# Mutating a minibinder against an Acidobacteriota DJ-1/PfpI protein

The starting design is a 68-residue helical minibinder that sits against several loops and short helical stretches of its target, a DJ-1/PfpI domain-containing protein from Acidobacteriota.

Target sequence: MTKPLDGLKVLFIVAPKKFRDEELLAPKAAVEAAGGTAVLASTEEGEAEGMLGAKVSVVAVHEVRPTEMAGAVVVGGAGAPGHLWDHGLVHKTLRMIAHDNKPIGALCLSTAVLAKAGLLEGKKATVFVTPDSLKALKEAGAKYEKRPVVVDGLVVTADGPSSAEAFGNIFVQVLAQSRPVRPRG

Starting binder: MSKKDKEKLKEAIKFLKEFFKKHGLDKGFDSDLLDDFSLADAQFALEAPMEMYPKYKDEVEKALKKVR

Predicted complex (target, then binder):
Amino acid sequence: MTKPLDGLKVLFIVAPKKFRDEELLAPKAAVEAAGGTAVLASTEEGEAEGMLGAKVSVVAVHEVRPTEMAGAVVVGGAGAPGHLWDHGLVHKTLRMIAHDNKPIGALCLSTAVLAKAGLLEGKKATVFVTPDSLKALKEAGAKYEKRPVVVDGLVVTADGPSSAEAFGNIFVQVLAQSRPVRPRG
Amino acid sequence: MSKKDKEKLKEAIKFLKEFFKKHGLDKGFDSDLLDDFSLADAQFALEAPMEMYPKYKDEVEKALKKVR
């Protein structure tokens, strides 16, 4: 039986420290259950550690080939502002994927990464609410919505860890619906 | 949610509103959006300022201990 994401790679970008565990683990599990392959990246290769103690092996973002990814997710957590919000290569990687008409998503504080990368202009989005995260959305021209998960076209955002499971399920649906003509073989 | 957890949540939200205002971090911010935080949201919101604003770390850590 062919699964919806069979053969697809999905990029998950996490902070090297203090990413939010649920916001990686739940969407990753949803992608894998749907037959996709998770590619985990951070600002440097090695082991990333979550706020609740999860440890995951990551490649550096510069090692990722964006054209090989079917979509990307930026995981939140307390480490996102310091490590991800202003990271130029992370922004570039996300822009390449989004401009190739592939789904992009973010959870929690990491919606600000999409905003700062210029990917939320005119888009409805949600975020974990702080003055700085909302300012990032406003400055990017995003339309903040107070909801657990917001979908606007190929952009999916969630407001925090309690919405991580719903985010994952929805992002898988968006990925599956956005598939190009399936390759032969 | 226990009665004690509800009290911790109210104190955390009050602290966050005052913290952002006190330090000039709230320009253009509708702090009423914080009123819908769960206790977990409030605890997380206290952890992020320790990373973003290290000069206020002691003030924030004291508040976080009351909410945990």

All structures and binding outcomes here are computed, and none has been checked by experiment.

The binder's Phe20, Phe29, Leu33 and Phe37 cover a largely nonpolar strip running from target Phe128 to Leu134. From helix 3, binder Phe44 reaches into a pocket lined by target Met51, Gly77, Ala78, Cys108, Leu109 and Phe128. Binder Asp36 and Glu51 form salt bridges with target Lys146 and Lys18, respectively, and binder Tyr53 hydrogen bonds to target Asp132. Each mutant is made from the current lead and compared with it.

## Phe29Leu

Phe29Leu makes the design less likely to bind, by the model. The original ring, in the loop after helix 1, lies across target Val129, Thr130, Pro131 and Leu134. Leucine only grazes this patch, probably because it is too small to span it. Binder Met52 also loses contact with target Trp85.

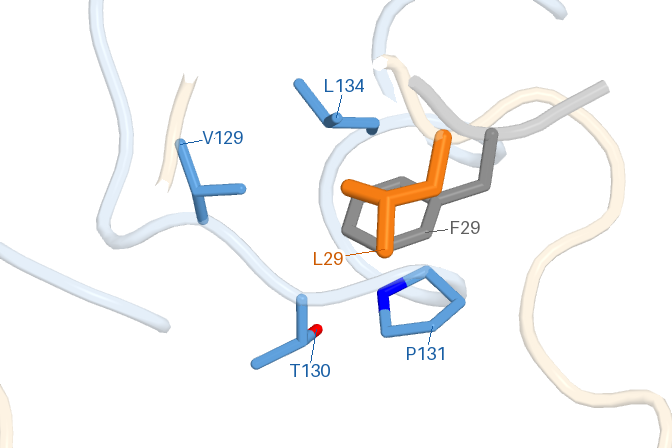
Phe29Leu beside target Val129, Thr130, Pro131 and Leu134, with the old side chain gray, the new one orange and target residues blue. Only one of the repeated predictions is pictured each time, with dashes for its possible hydrogen bonds; the discussion ignores those that don't recur across predictions.

## Phe20Tyr

Phe20Tyr gives a predicted gain and becomes the current lead. Either ring at this helix 1 position rests on target Pro131, a common pairing of aromatics with proline. The hydroxyl may suit a partly exposed site, but no new contact explains the improvement.

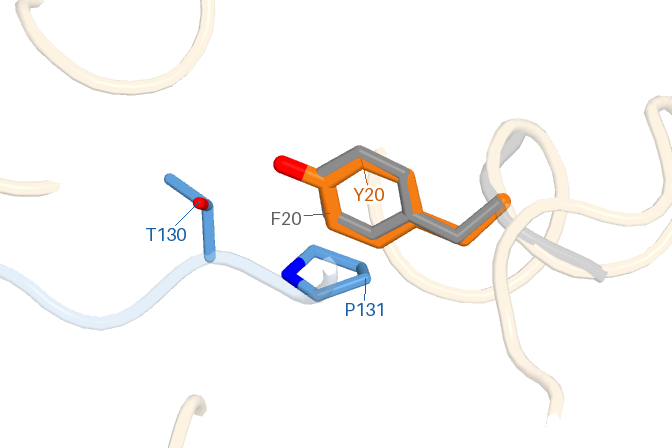
Phe20Tyr next to target Thr130 and Pro131.

## Tyr20Phe+Phe44Gly+Glu51Arg

Tyr20Phe+Phe44Gly+Glu51Arg brings a large predicted loss, and the binder can no longer be placed reliably. Glycine has no side chain to fill the Phe44 pocket, arginine would put a positive charge near target Lys18, and the favorable tyrosine is gone. All three could contribute.

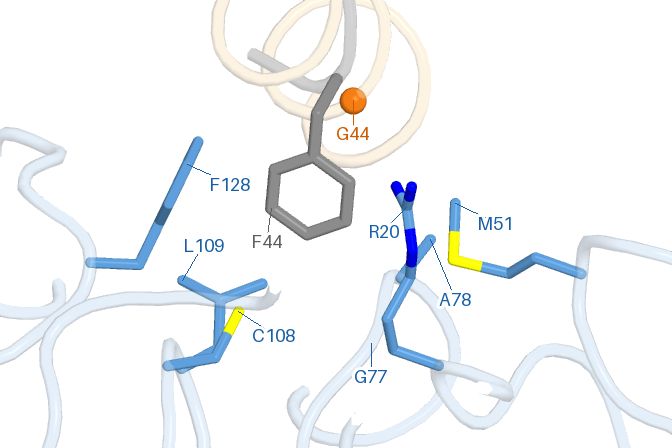
Phe44Gly with target residues including Met51, Ala78, Cys108 and Phe128.

## Phe37Leu+Phe44Ile+Ala45Tyr

By the model, Phe37Leu+Phe44Ile+Ala45Tyr is far less likely to bind. Loop residue 37 loses its hold on target Phe128 and Val129. Ile44 exchanges target Gly77, Ala78 and Leu109 for Arg20 and Pro161, and the binder's Asp36 salt bridge disappears. Tyr45 reaches further than alanine and hydrogen bonds to the backbone of target Val129, but the new contacts apparently cannot make up for those lost.

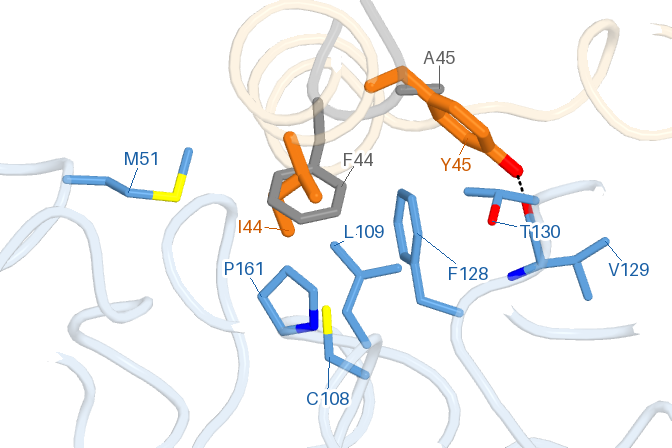
Phe44Ile and Ala45Tyr with target residues including Met51, Cys108, Phe128 and Val129.

## Lys4Glu+Tyr20Phe+Glu47Leu

Lys4Glu+Tyr20Phe+Glu47Leu comes out as a predicted loss. The contacts offer little explanation: binder position 4 stays off the interface, while positions 20 and 47 still touch target Pro131 and Met51, respectively. Undoing Phe20Tyr is a plausible cause, since that mutation helps alone.

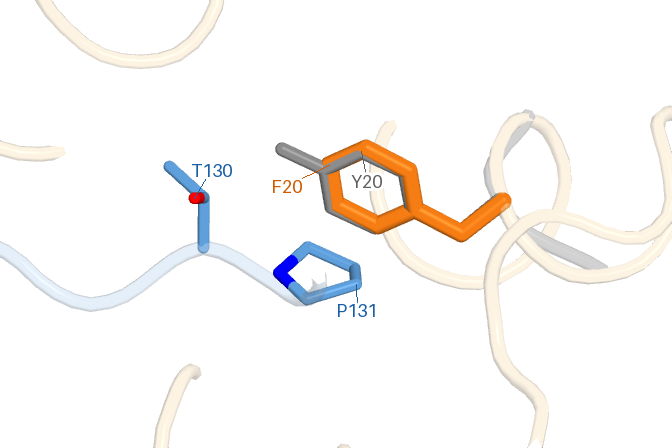
Tyr20Phe next to target Thr130 and Pro131.

## Leu33Lys+Leu34Lys+Glu51Leu

With Leu33Lys+Leu34Lys+Glu51Leu, the predicted loss is large and no dependable complex emerges. In the current lead, Leu33 on helix 2 nestles against target Val129, Tyr144 and Lys146, while Leu34 brushes Val129. Lysines would bring charge to a greasy patch that already borders a positive residue. Leu51, meanwhile, cannot form the salt bridge to target Lys18.

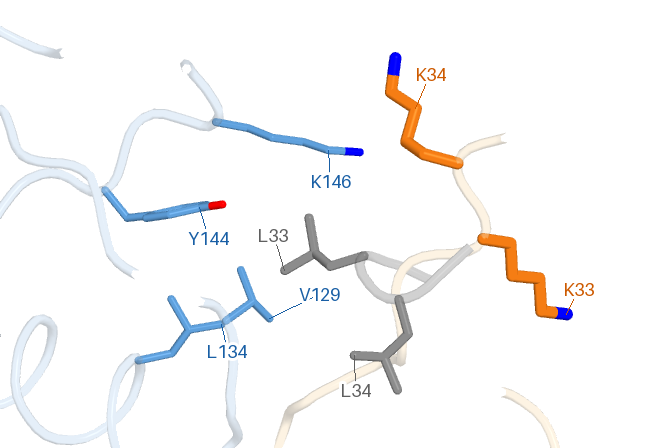
Leu33Lys and Leu34Lys laid onto the earlier design's pose, near target Val129, Leu134, Tyr144 and Lys146.

## Glu47Leu

Glu47Leu alone leaves predicted binding about the same and is not kept. Both side chains lean from helix 3 onto target Met51, so the charge seems dispensable. This also suggests that Glu47Leu is not what hurts the earlier triple mutant containing it.

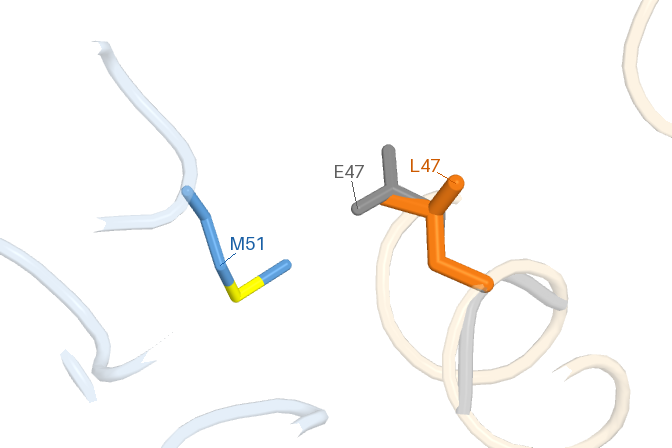
Glu47Leu beside target Met51.

## Phe44Arg

Phe44Arg is enough to make the design far less likely to bind, by the model. No convincing binding position remains. Arginine replaces a ring in a mostly nonpolar pocket, where shedding the water around its charge is probably costly. As a single mutation, it shows directly how sensitive this position is.

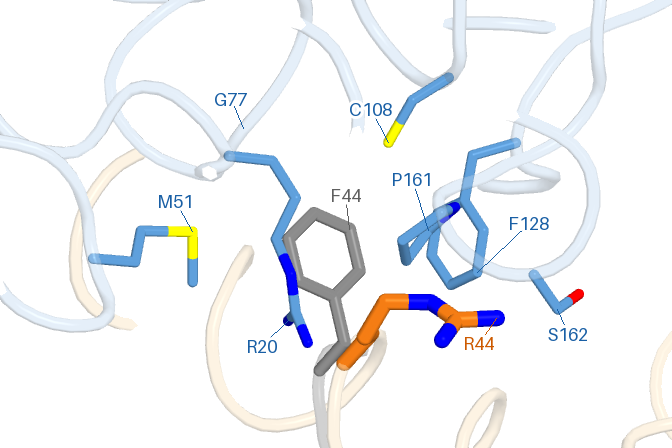
Phe44Arg with target residues including Arg20, Met51, Cys108 and Phe128.

## Tyr20His+Ala45Ser+Glu47Met

A large predicted loss follows Tyr20His+Ala45Ser+Glu47Met. The three positions keep their respective target partners, Pro131, Phe128 and Met51, so the contacts do not account for it. Histidine and serine may be too polar for those surfaces, but neither is tested alone.

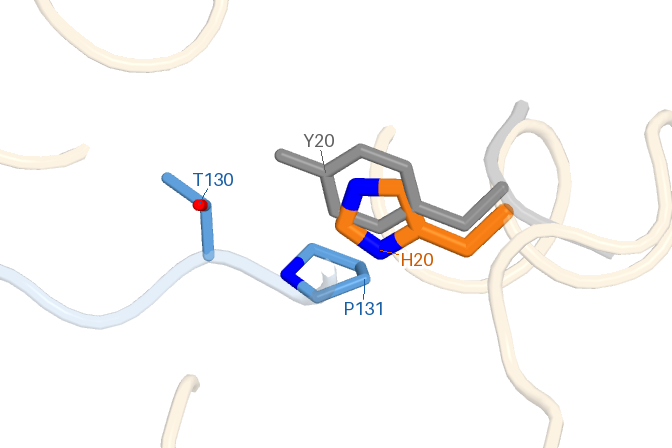
Tyr20His next to target Thr130 and Pro131.

## Tyr20Met+Phe29Tyr+Phe37Tyr

The model rates Tyr20Met+Phe29Tyr+Phe37Tyr far less likely to bind and finds no trustworthy placement for it. Methionine takes away a ring that covers target Pro131, and both loop phenylalanines acquire hydroxyls near target Val129. Burying these without hydrogen bond partners could be costly, though the effects cannot be separated.

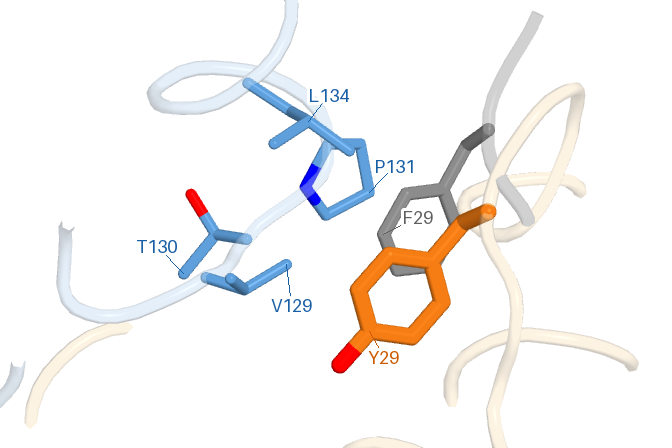
Phe29Tyr with target Val129, Thr130, Pro131 and Leu134.

## Phe37Gln+Glu51Pro+Tyr53Glu

Phe37Gln+Glu51Pro+Tyr53Glu produces a large predicted loss. Gln37 only skims target Phe128, Pro51 gives up target Lys18 and Ala78, and Glu53 loses the hydrogen bond to target Asp132, which it may repel. Proline could also distort helix 3.

Elsewhere, backbone hydrogen bonds from binder Leu33 and Asp35 replace the salt bridge to target Lys146, and binder Asp41 ends up near the like-charged target Asp159.

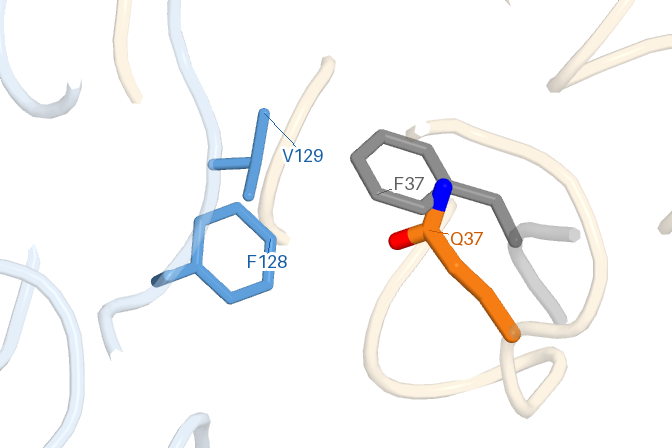
Phe37Gln beside target Phe128 and Val129.

## Phe29Trp+Leu33Phe+Glu51Asp

Phe29Trp+Leu33Phe+Glu51Asp is much less likely to bind, by the model. Despite its size, Trp29 retains only target Pro131. Phe33 trades target Lys146 for Leu134, and binder Phe37 loses target Val129. Asp51 keeps the salt bridge but not the contact with target Ala78. The two enlarged side chains may be crowding each other on the strip.

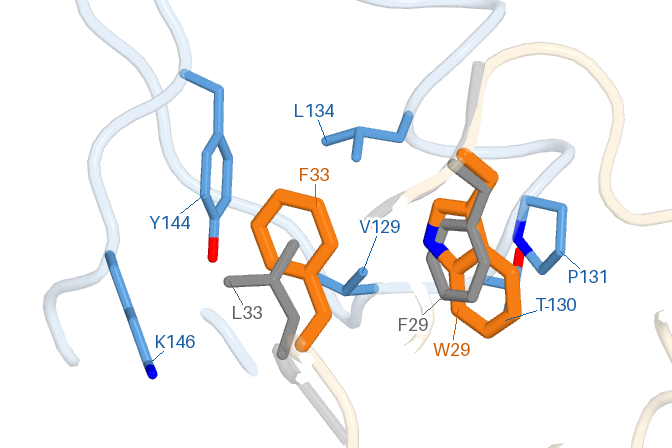
Phe29Trp and Leu33Phe with target residues including Val129, Pro131, Leu134 and Tyr144.

## Asp32Glu

Asp32Glu is predicted to be neutral, so the current lead stands. Neither acid at this helix 2 position makes lasting contact with the target, and the charge is unchanged.

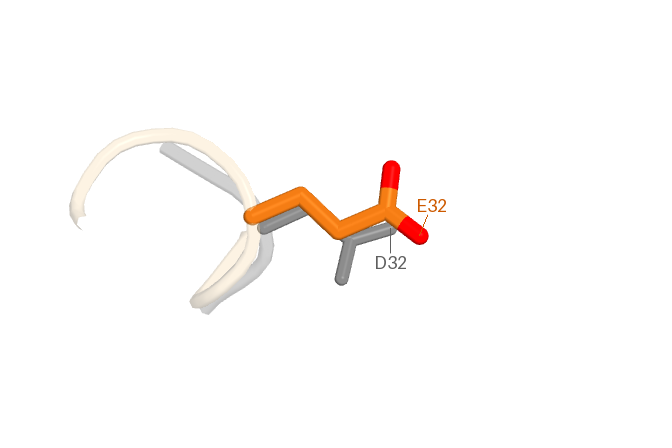
Asp32Glu, with no target residue near enough to draw.

## Leu33Val+Glu51Val+Met52Leu

For Leu33Val+Glu51Val+Met52Leu, the result is a large predicted loss. Each replacement is shorter and reaches less of the target. Val33 loses target Tyr144, Val51 loses the salt bridge to target Lys18, and Leu52 keeps target Pro81 but lets go of Trp85 and Asp132. Being hydrophobic is apparently not enough without the reach.

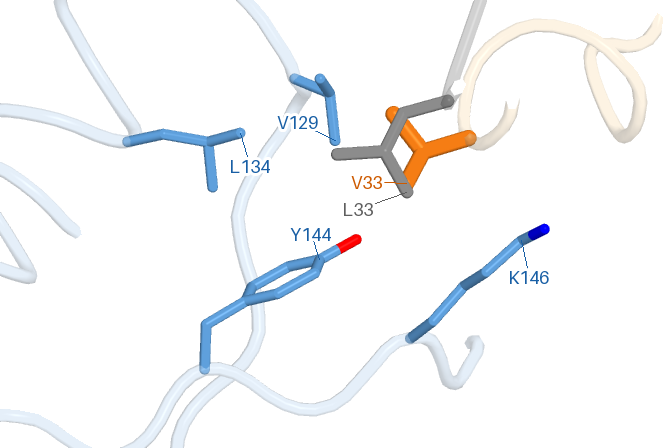
Leu33Val with target Val129, Leu134, Tyr144 and Lys146.

## Lys6Arg+Asp32Glu+Pro49Ala

Lys6Arg+Asp32Glu+Pro49Ala produces a large predicted gain, and all three mutations join Tyr20 in the current lead. None makes steady contact with the target, but binder Ala48 now settles against target Ala78.

Proline lacks the backbone NH used in helical hydrogen bonding, so Pro49Ala may let helix 3 sit more regularly around Ala48. That remains an inference: Asp32Glu is neutral alone, but Pro49Ala is never separated from Lys6Arg on helix 1.

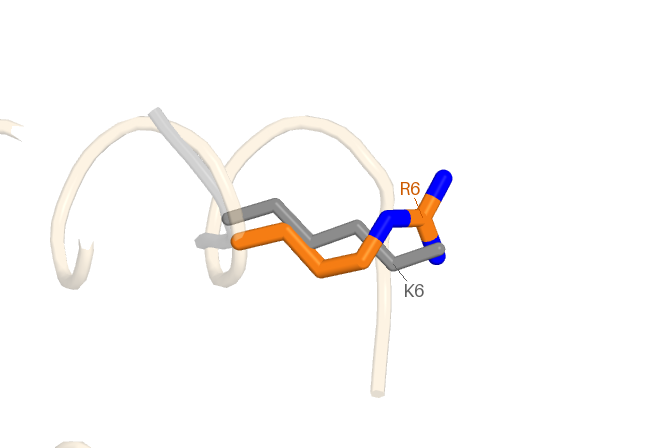
Lys6Arg, with no target residue near enough to draw.

## Glu51Asp

Glu51Asp is about as likely to bind as the current lead, by the model, and is not carried forward. The shorter acid loses target Ala78 but still pairs with Lys18, suggesting that charge matters more than length here. It also points toward the aromatic substitutions as the trouble in Phe29Trp+Leu33Phe+Glu51Asp.

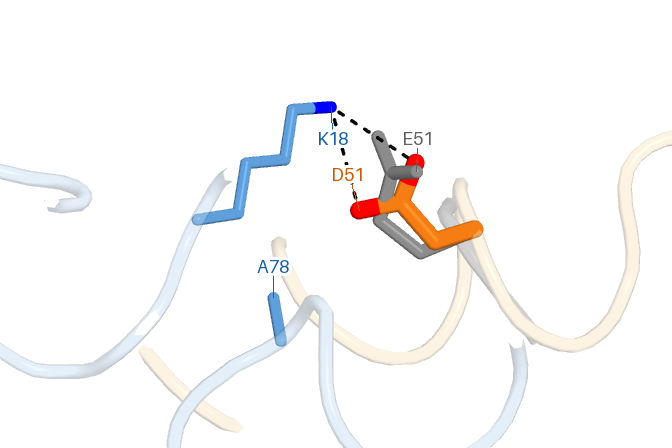
Glu51Asp beside target Lys18 and Ala78.

## Leu33Met

Leu33Met brings no clear predicted gain or loss, and leucine stays. Methionine keeps target Val129 and Tyr144 while swapping Lys146 for Leu134. A flexible nonpolar chain of similar volume seems to fit equally well.

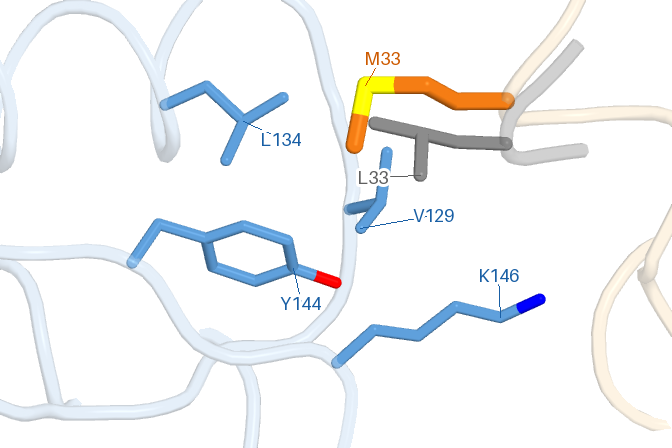
Leu33Met with target Val129, Leu134, Tyr144 and Lys146.

## The final design

The best design overall is Lys6Arg+Phe20Tyr+Asp32Glu+Pro49Ala, a large predicted gain over the start with a confidently modelled interface.

Final binder: MSKKDREKLKEAIKFLKEFYKKHGLDKGFDSELLDDFSLADAQFALEAAMEMYPKYKDEVEKALKKVR

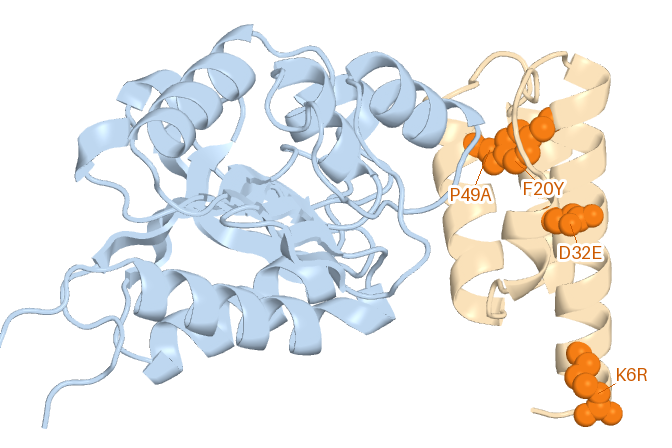
The whole final complex, with the target pale blue, the binder pale orange and side chains that differ from the start as orange spheres.

## What this target wants from a binder

The predictions favor phenylalanine at binder position 44, filling the pocket around target Cys108 and Phe128. Along the neighboring strip they favor Phe29, tyrosine over phenylalanine at 20, and leucine or methionine at 33. Binder Phe37, Ala45, Met52 and Tyr53 also look worth keeping, though that evidence comes only from combined mutations.

Either acid at binder position 51 serves to pair with target Lys18. The bridge from Asp36 to target Lys146 persists in the final model but is never tested directly. Binder positions 32 and 47 tolerate the single changes tried, and the model favors Arg6, Glu32 and Ala49 together, possibly because helix 3 is freed of its proline.

The predictions argue against arginine at 44 and leucine at 29. Less directly, they discourage adding charge or bulk over the nonpolar strip, shortening the side chains that cover it, and removing the acid at 51.